# Mutating an antibody Fv against the Obg OCT domain

The target is the OCT domain of the GTPase Obg from Deinococcus geothermalis: PEEVREEPLTLTFREDAPEKPGEAPERVWEVHGGGFEARIVRFARHLEDAAEYLSNLFKRQGLYNALKRAGAREGDTVEIGSFRFEYYA

The starting Fv, with its heavy chain (HC) and light chain (LC) each numbered sequentially: VH: QVQLVQSGAEVKKPGASVKVSCKASGYTFIDHKMHWVRQAPGQGLEWMGYINPRTGKTKYNEKFKGKATMTSDTSASTAYMELSSLRSDDTAVYYCAREAWLLRVFAYWGQGTTVTVSS VL: DIVMTQSPSTLSASVGDRVTITCKASQSIKTKLAWYQQKPGKAPKLLISDASTLQSGVPSRFSGSGSGTEFTLTISSLQPDDFATYFCQQYDKAPYTFGQGTKLEIK

Folding the sequences together gives this model.
Amino acid sequence: PEEVREEPLTLTFREDAPEKPGEAPERVWEVHGGGFEARIVRFARHLEDAAEYLSNLFKRQGLYNALKRAGAREGDTVEIGSFRFEYYA
Amino acid sequence: QVQLVQSGAEVKKPGASVKVSCKASGYTFIDHKMHWVRQAPGQGLEWMGYINPRTGKTKYNEKFKGKATMTSDTSASTAYMELSSLRSDDTAVYYCAREAWLLRVFAYWGQGTTVTVSS
Amino acid sequence: DIVMTQSPSTLSASVGDRVTITCKASQSIKTKLAWYQQKPGKAPKLLISDASTLQSGVPSRFSGSGSGTEFTLTISSLQPDDFATYFCQQYDKAPYTFGQGTKLEIK
Repeated sequence: PEEVREEPLTLTFREDAPEKPGEAPERVWEVHGGGFEARIVRFARHLEDAAEYLSNLFKRQGLYNALKRAGAREGDTVEIGSFRFEYYA
Repeated sequence: QVQLVQSGAEVKKPGASVKVSCKASGYTFIDHKMHWVRQAPGQGLEWMGYINPRTGKTKYNEKFKGKATMTSDTSASTAYMELSSLRSDDTAVYYCAREAWLLRVFAYWGQGTTVTVSS
Repeated sequence: DIVMTQSPSTLSASVGDRVTITCKASQSIKTKLAWYQQKPGKAPKLLISDASTLQSGVPSRFSGSGSGTEFTLTISSLQPDDFATYFCQQYDKAPYTFGQGTKLEIK
């Protein structure tokens, strides 16, 4: 039988330069591993139909808890591959 | 079903202002940013900016700063865009468009509001 | 601002033809590119997101490819319903700019 191994979840934080002088930097959390990108890609043709399911799945799989533990703030950008959303508790 | 219904066509004189509305239904209004896109006659599409109805925060294309003001009324599930100091080159079709979850693409569009500015 | 340049501006083709529309970005946008179809008097319709992901309800004769700065939309066997104007749009960095459009006309 074939073995399938998921990479562990890791979070990387960065600040992107603001688009205008005087604005706060964009706070971005990069999500790597944990199977989250693969889950989004699986539903890529149907993201709007799958949004509630995926959002609840992200919560159950500990993504929101990991972001909270890492120090994510309301409105921070969460980036998973080419996909993004804003963190709200 | 997600629906975006815009206010009707407007004819204005130079110097006037206009406020276009976009009433949303079929989803939780504060969960998605509302964008505005314009299309001048015979021309392409231009992104104007968005409002985040949850926070009231806006982001404008610099070209339209001072021209456009984007607001929303969460109790009415309605986004608004006001254009001030209208000139003839503001004549265009103005669309509201809802940002897709996880992607900043426009999966849902209003039917468009034609604004005509003529003397 | 990231400039999106489409080519050609106008394309004449016949039913059954394979057509390719190109979109070039002035800097890398990774895969953060969408394609839209617009018919006269109508709002644009999303066809493709993330450079190559075909949206639900869009016929399989449409396909997208590319990454970085060069992207293509291909219609493998043109149908009468496909005569329209096509726009690419980058969504990597604001302002989220569109290409100038490609009008696909019946020959």

All structures and binding outcomes here are computed predictions, not laboratory measurements.

## HC Ile30Thr and LC Asp92Tyr

Problem: Would you expect HC Ile30Thr with LC Asp92Tyr to loosen this binder's hold on the target?

Solution: Yes, the predicted hold loosens, and the starting design remains the baseline. Neither HC Ile30 in CDR-H1 nor LC Asp92 in CDR-L3 contacts the target consistently. The variant cannot be placed reliably on the target, so contacts do not explain the loss.

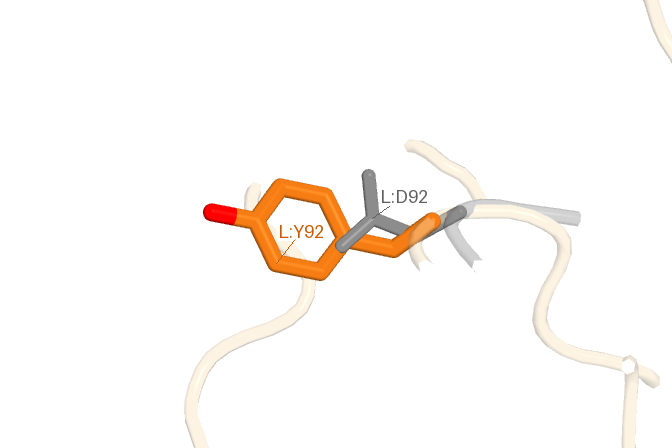
LC Asp92Tyr, with the old side chain gray and the new one orange; target residues, blue in other close-ups, are too distant to draw. Dashes in these pictures mark polar contacts in a single prediction; the description keeps to bonds found in a majority of the models.

## LC Asp92Gln

Problem: Is the LC Asp92Gln variant a weaker or stronger partner for the target?

Solution: Apparently neither, by prediction, so the baseline stays. Glutamine, like aspartate, finds no lasting contact here. The negative charge seems dispensable, suggesting that the previous loss comes from tyrosine's bulk, from HC Ile30Thr, or from both.

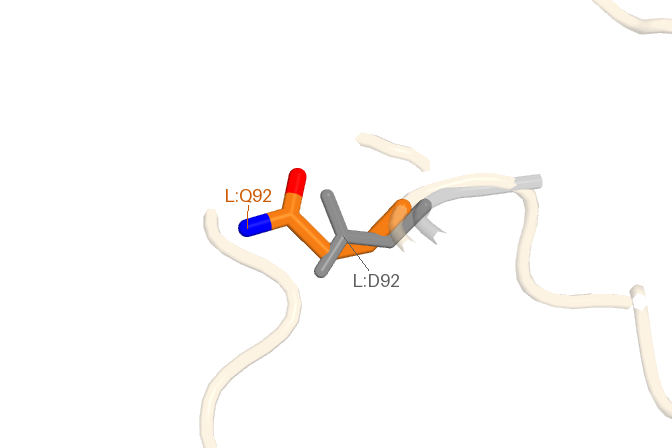
LC Asp92Gln, with no target residue near enough to draw.

## HC Arg54Met and LC Ala94Arg

Problem: What's the likely effect of HC Arg54Met with LC Ala94Arg?

Solution: Likely no real change in predicted binding, and neither is kept. In CDR-H2, HC Met54 rests against target Tyr88 just as arginine does. LC Arg94, replacing an alanine with no stable contact, forms salt bridges with target Glu19 and Glu23. However, HC Asn52 loses its hydrogen bond to target Glu86 and HC Leu103 leaves target Leu47, so gains and losses may cancel.

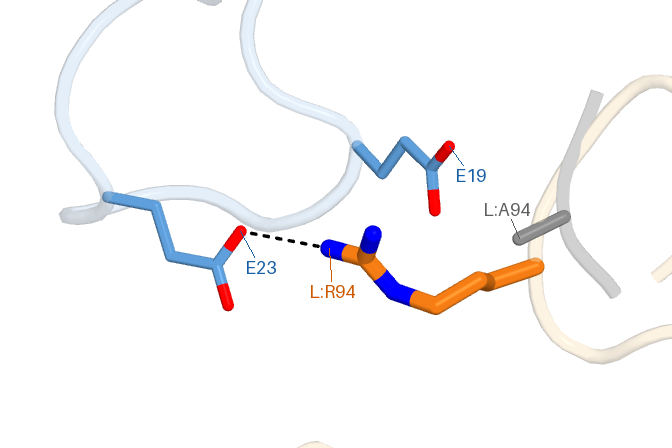
LC Ala94Arg with target Glu19 and Glu23.

## LC Gln55Asp and LC Asp92Tyr

Problem: Would you expect LC Gln55Asp with LC Asp92Tyr to loosen the binder's hold?

Solution: Yes, it loosens in the model, and both are dropped. LC Gln55 in CDR-L2 grazes target Ala44 and Arg45; aspartate only brushes the arginine, forming no salt bridge despite its opposite charge. LC Tyr92 stays unengaged, and the packing of HC Tyr108 against target Glu48 is among the contacts lost. Both pairs containing LC Asp92Tyr fare poorly, which casts suspicion on it without isolating it.

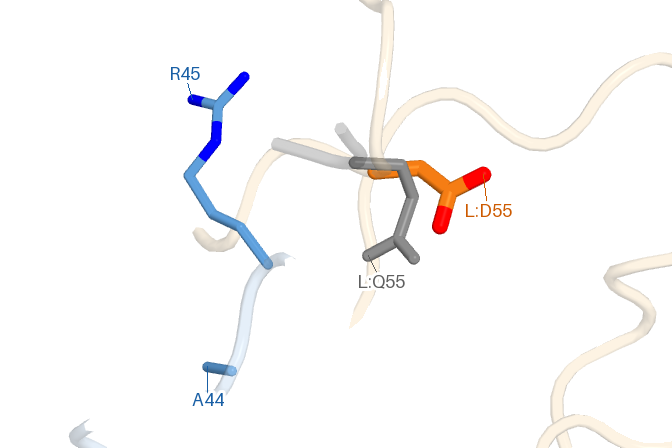
LC Gln55Asp with target Ala44 and Arg45.

## HC Arg54Leu and HC Leu103Tyr

Problem: Is the variant with HC Arg54Leu and HC Leu103Tyr a weaker or stronger partner?

Solution: Far weaker, the prediction suggests, so the baseline stands. There, HC Arg54 lies against target Tyr88, and HC Leu103 in CDR-H3 nestles against target Leu47 and Phe83. The variant has no dependable binding geometry. A larger ring with a polar hydroxyl may fit that hydrophobic patch badly, though HC Arg54Leu could also contribute.

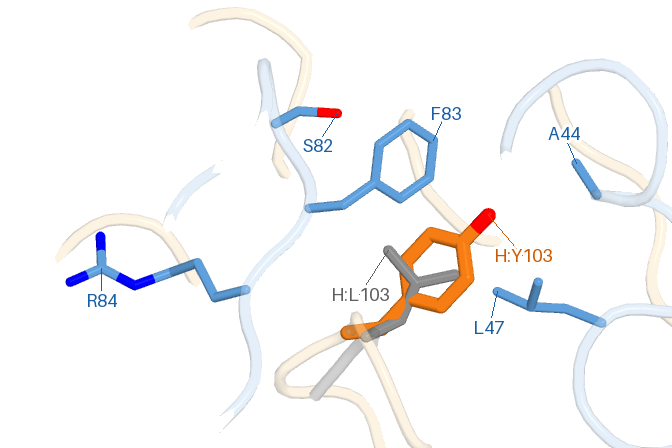
HC Leu103Tyr with target Ala44, Leu47, Ser82, Phe83 and Arg84.

## HC Leu102Ser and LC Ala94His

Problem: What's the likely effect of HC Leu102Ser with LC Ala94His?

Solution: Likely a loss in computed binding, so neither is retained. HC Leu102 in CDR-H3 sits among target Ile40, Leu47, Phe83 and Phe85, and its backbone hydrogen-bonds to that of target Arg84. LC Ala94 has no regular partner. Small, polar serine would plausibly leave the hydrophobic cluster unfilled, but the variant's placement is uncertain and the mutations cannot be separated.

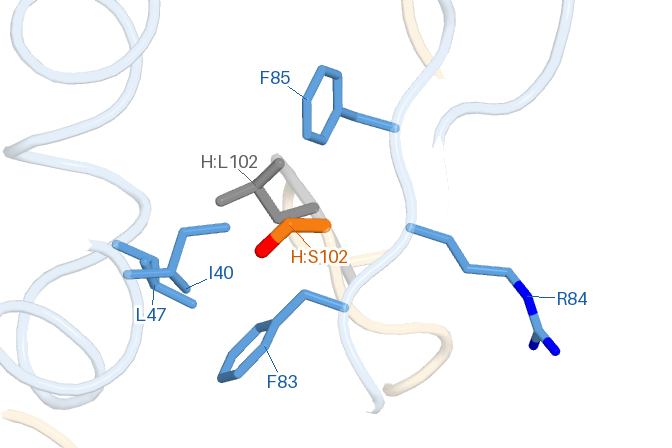
HC Leu102Ser with target Ile40, Leu47, Phe83, Arg84 and Phe85.

## HC Trp101Ile and LC Ala94Asn

Problem: Would you expect HC Trp101Ile with LC Ala94Asn to loosen the hold?

Solution: No, the predicted hold is about the same, and the baseline stays. HC Trp101 in CDR-H3 covers target helix residues Ala51, Leu54, Ser55 and Phe58. Isoleucine reaches only target Glu48 and Ala51 but preserves the backbone hydrogen bond to that glutamate. LC Asn94 adds no steady contact. Tryptophan's full reach seems unnecessary, although a new salt bridge from HC Arg104 to target Glu26 may compensate.

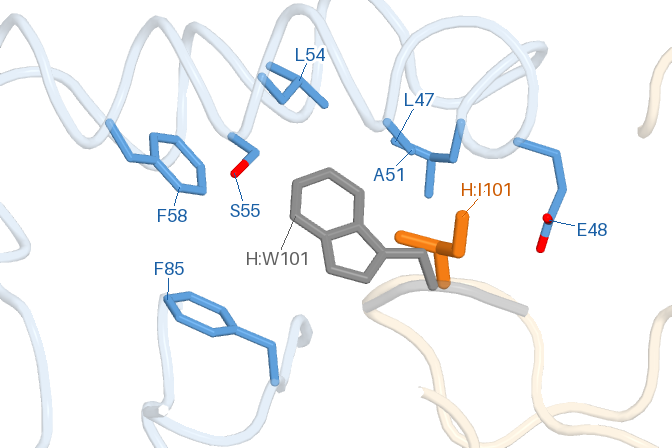
HC Trp101Ile with target residues including Glu48, Ala51, Leu54, Ser55 and Phe58.

## HC Arg104Phe

Problem: Is the HC Arg104Phe variant a weaker or stronger partner?

Solution: Apparently neither in the model, so arginine stays. HC Arg104 in CDR-H3 brings a positive charge close to target Arg84, whereas phenylalanine lays a neutral ring against it. Any relief from repulsion may be offset elsewhere, as LC Ser56 loses its backbone hydrogen bond with target Arg45.

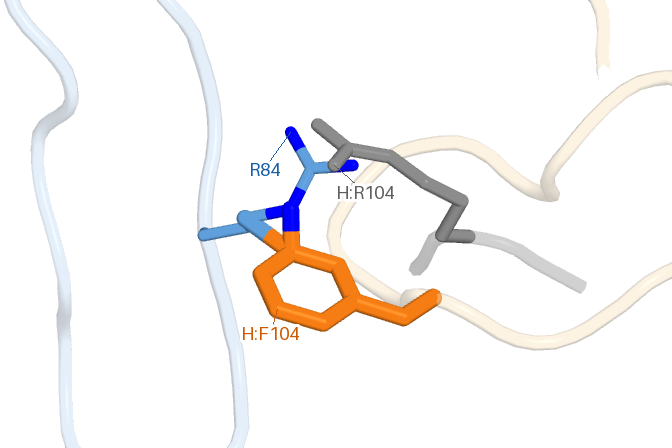
HC Arg104Phe with target Arg84.

## HC Leu102Met and LC Thr53Trp

Problem: What's the likely effect of HC Leu102Met with LC Thr53Trp?

Solution: Likely a loss in predicted binding, and the pair is discarded. HC Met102 keeps the backbone bond and most of leucine's hydrophobic neighbors. In CDR-L2, LC Thr53 meets target Ala44 and Arg45, while tryptophan meets target Val41, Ala44 and Phe83. HC Tyr108 also parts from target Glu48, and LC Ser56 loses its bond with target Arg45. Either longer side chain might shift the fit.

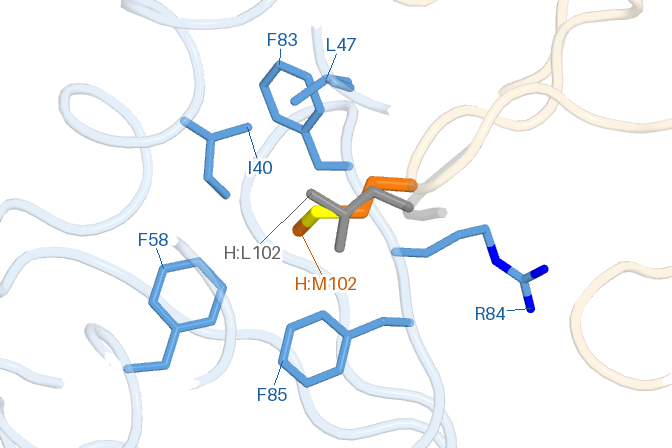
HC Leu102Met with target Ile40, Leu47, Phe58, Phe83, Arg84 and Phe85.

## HC Trp101Phe

Problem: Would you expect HC Trp101Phe to loosen the binder's hold?

Solution: No, it is predicted to tighten it, and this variant becomes the baseline. Phenylalanine retains the backbone hydrogen bond to target Glu48 and the packing against target Ala51 and Leu54, while giving up target Ser55 and Phe58. The contacts alone do not explain the gain. A compact ring may seat against the helix more easily than tryptophan while covering it better than isoleucine.

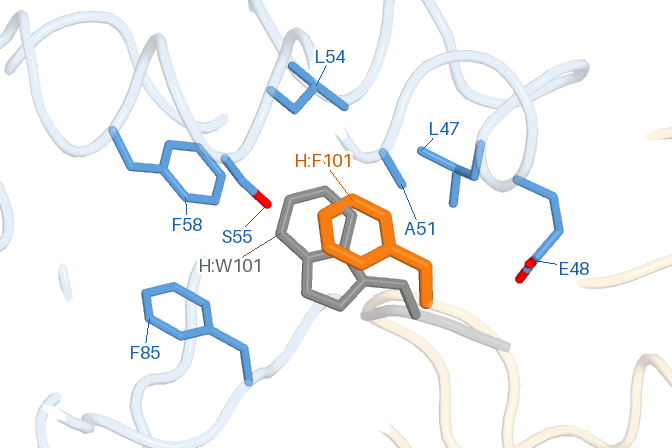
HC Trp101Phe with target residues including Glu48, Ala51, Leu54, Ser55 and Phe58.

## LC Leu54Trp

Problem: Is the LC Leu54Trp variant a weaker or stronger partner?

Solution: Neither, it appears from the prediction, so leucine is kept. Both side chains at this CDR-L2 position lean on target Arg45, and the variant adds a backbone hydrogen bond to it. HC Glu62 also gains a salt bridge with target Lys20. Such polar contacts may do little more than replace interactions with water.

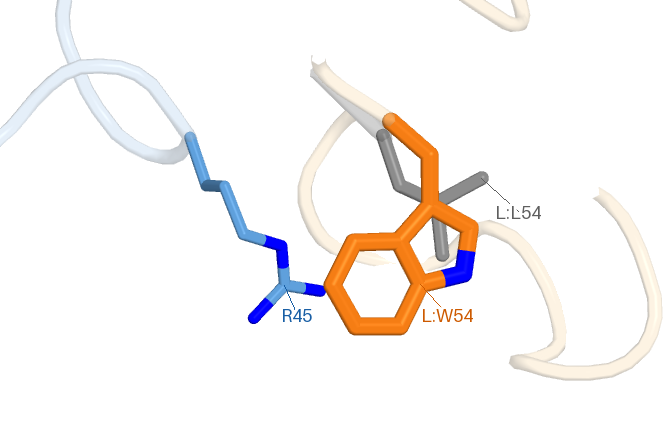
LC Leu54Trp with target Arg45.

## HC Leu102Tyr and HC Ala107Asn

Problem: What's the likely effect of HC Leu102Tyr with HC Ala107Asn?

Solution: Likely a loss in modelled binding, leaving the baseline in place. HC Tyr102 keeps leucine's contacts and extends to target Leu47, Ala51, Leu54 and Phe58, hydrogen-bonding to the backbone of target Ser55. Further along CDR-H3, HC Asn107 touches target Glu48 as alanine does and adds a hydrogen bond. Meanwhile, HC Phe101 loses its backbone bond to that glutamate and its contact with target Leu54. Either newcomer may be displacing it.

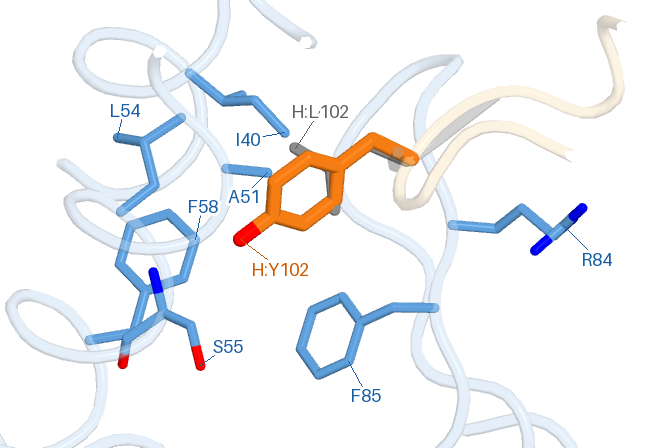
HC Leu102Tyr with target residues including Ile40, Ala51, Leu54, Ser55 and Phe58.

## LC Ser56Tyr

Problem: Would you expect LC Ser56Tyr to loosen the hold?

Solution: No, the computed hold is essentially unchanged, and serine stays. This CDR-L2 residue bonds to target Arg45 backbone to backbone, a link that survives the swap. The added ring rests on target His46 without evident benefit, suggesting that the main chain matters more here.

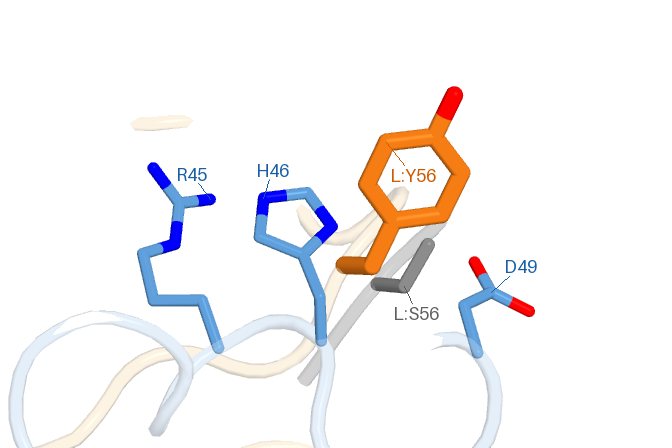
LC Ser56Tyr with target Arg45, His46 and Asp49.

## HC Glu99Asp and HC Ala100Ile

Problem: Is the variant with HC Glu99Asp and HC Ala100Ile a weaker or stronger partner?

Solution: Much weaker, by prediction, and both are rejected. Neither acid at HC position 99 engages the target steadily, but HC Ile100 presses against target Glu48, which alanine only skims. That glutamate loses its salt bridge with HC Arg98 and its hydrogen bond with the HC Phe101 backbone. The branched side chain may crowd it out, or the shorter acid may reshape CDR-H3.

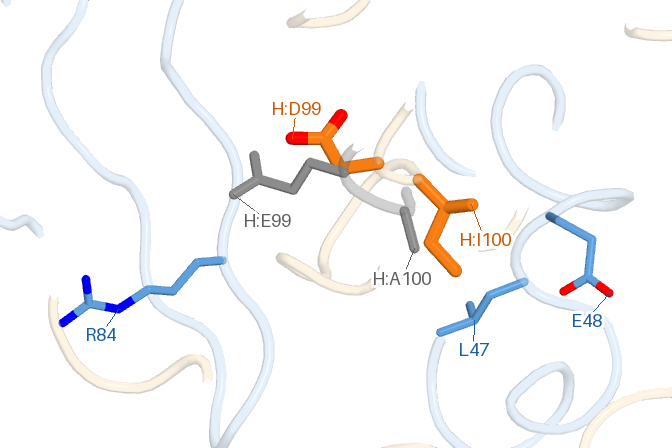
HC Ala100Ile and HC Glu99Asp with target Leu47, Glu48 and Arg84.

## HC Phe101Trp and HC Phe106Gly

Problem: What's the likely effect of HC Phe101Trp with HC Phe106Gly?

Solution: Likely a drop in predicted binding, so both phenylalanines remain. HC Trp101 adds contact with target Ser55, Phe58 and Phe85, yet it undoes a mutation that is favorable alone. HC position 106 has no persistent target contact in either form, though glycine could make CDR-H3 floppier and add to the loss.

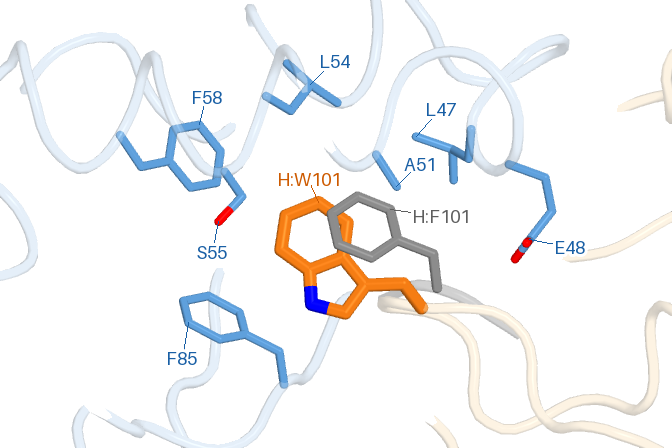
HC Phe101Trp with target residues including Ala51, Leu54, Ser55, Phe58 and Phe85.

## HC His32Tyr and LC Lys32His

Problem: Would you expect HC His32Tyr with LC Lys32His to loosen the hold?

Solution: No, the modelled hold tightens, and both join the baseline. In CDR-H1, HC Tyr32 just reaches target Ala51, where histidine has no consistent contact. In CDR-L1, LC Lys32 grazes target Ser82, and its replacement also brushes target Arg84. Elsewhere, HC Leu102 gains contact with target Phe58, and LC Ala94 a backbone hydrogen bond to target Glu19. Removing lysine's charge near target Arg84 could help, but LC Lys30 now approaches that arginine, so the cause remains unclear.

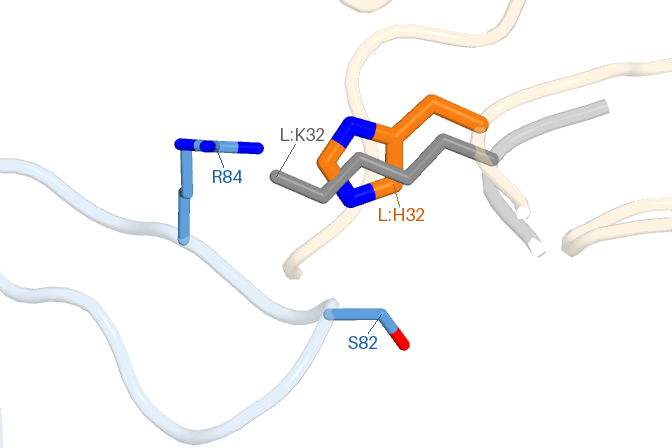
LC Lys32His with target Ser82 and Arg84.

## LC Thr53Ile and LC Ala94Pro

Problem: Is the variant with LC Thr53Ile and LC Ala94Pro a weaker or stronger partner?

Solution: Slightly stronger, the prediction suggests, and both are carried forward. LC Ile53 keeps threonine's contacts with target Ala44 and Arg45 and adds target Phe83. Unlike tryptophan, it may be small enough to extend the hydrophobic packing without disturbing its neighbors. LC Pro94, lacking a backbone NH, trades alanine's hydrogen bond to target Glu19 for packing against it. Either mutation could supply the small gain.

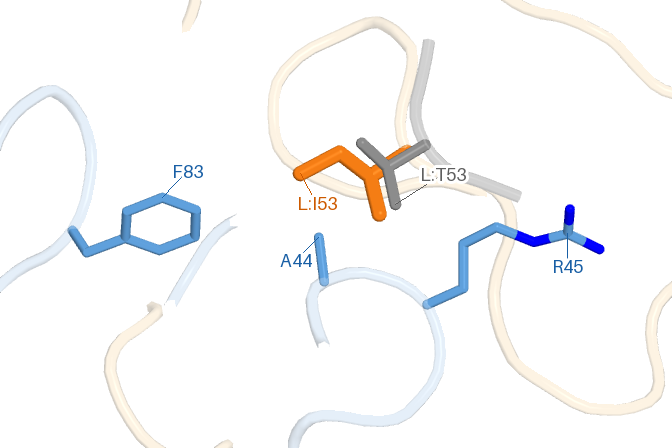
LC Thr53Ile with target Ala44, Arg45 and Phe83.

## HC His32Tyr and Trp101Phe with LC Lys32His, Thr53Ile and Ala94Pro

The best design overall combines these mutations and is predicted to bind far better than the start: VH: QVQLVQSGAEVKKPGASVKVSCKASGYTFIDYKMHWVRQAPGQGLEWMGYINPRTGKTKYNEKFKGKATMTSDTSASTAYMELSSLRSDDTAVYYCAREAFLLRVFAYWGQGTTVTVSS VL: DIVMTQSPSTLSASVGDRVTITCKASQSIKTHLAWYQQKPGKAPKLLISDASILQSGVPSRFSGSGSGTEFTLTISSLQPDDFATYFCQQYDKPPYTFGQGTKLEIK

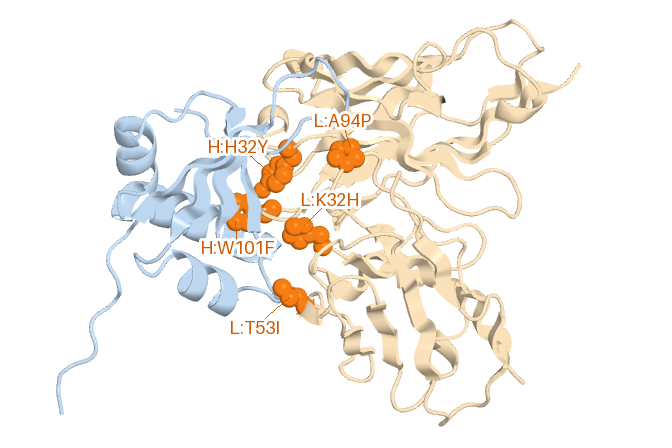
The whole final complex, with the target pale blue, the binder pale orange and side chains that differ from the start as orange spheres.

The predictions favor a hydrophobic CDR-H3 tip of moderate size: phenylalanine at HC position 101 against target Ala51 and Leu54, and leucines at HC positions 102 and 103 among target Ile40, Leu47, Phe58, Phe83 and Phe85. Polar links appear to align that tip. HC Arg98 and the HC Phe101 backbone hold target Glu48, while the HC Leu102 backbone pairs with that of target Arg84.

Around this core, the favored design keeps HC Lys33 and HC Asn52 on target Glu86, LC Asp50 on target Ser82, and the LC Ser56 backbone on target Arg45. HC Tyr32 with LC His32 is favored as a pair, as is, slightly, the nonpolar combination of LC Ile53 and LC Pro94.

The predictions discourage crowding target Glu48, replacing the central leucines with serine or tyrosine, and introducing glycine at HC position 106, tryptophan at LC position 53 or tyrosine at LC position 92, although each warning rests on paired mutations. They reward a well-seated core more than extra salt bridges or large rings at its rim.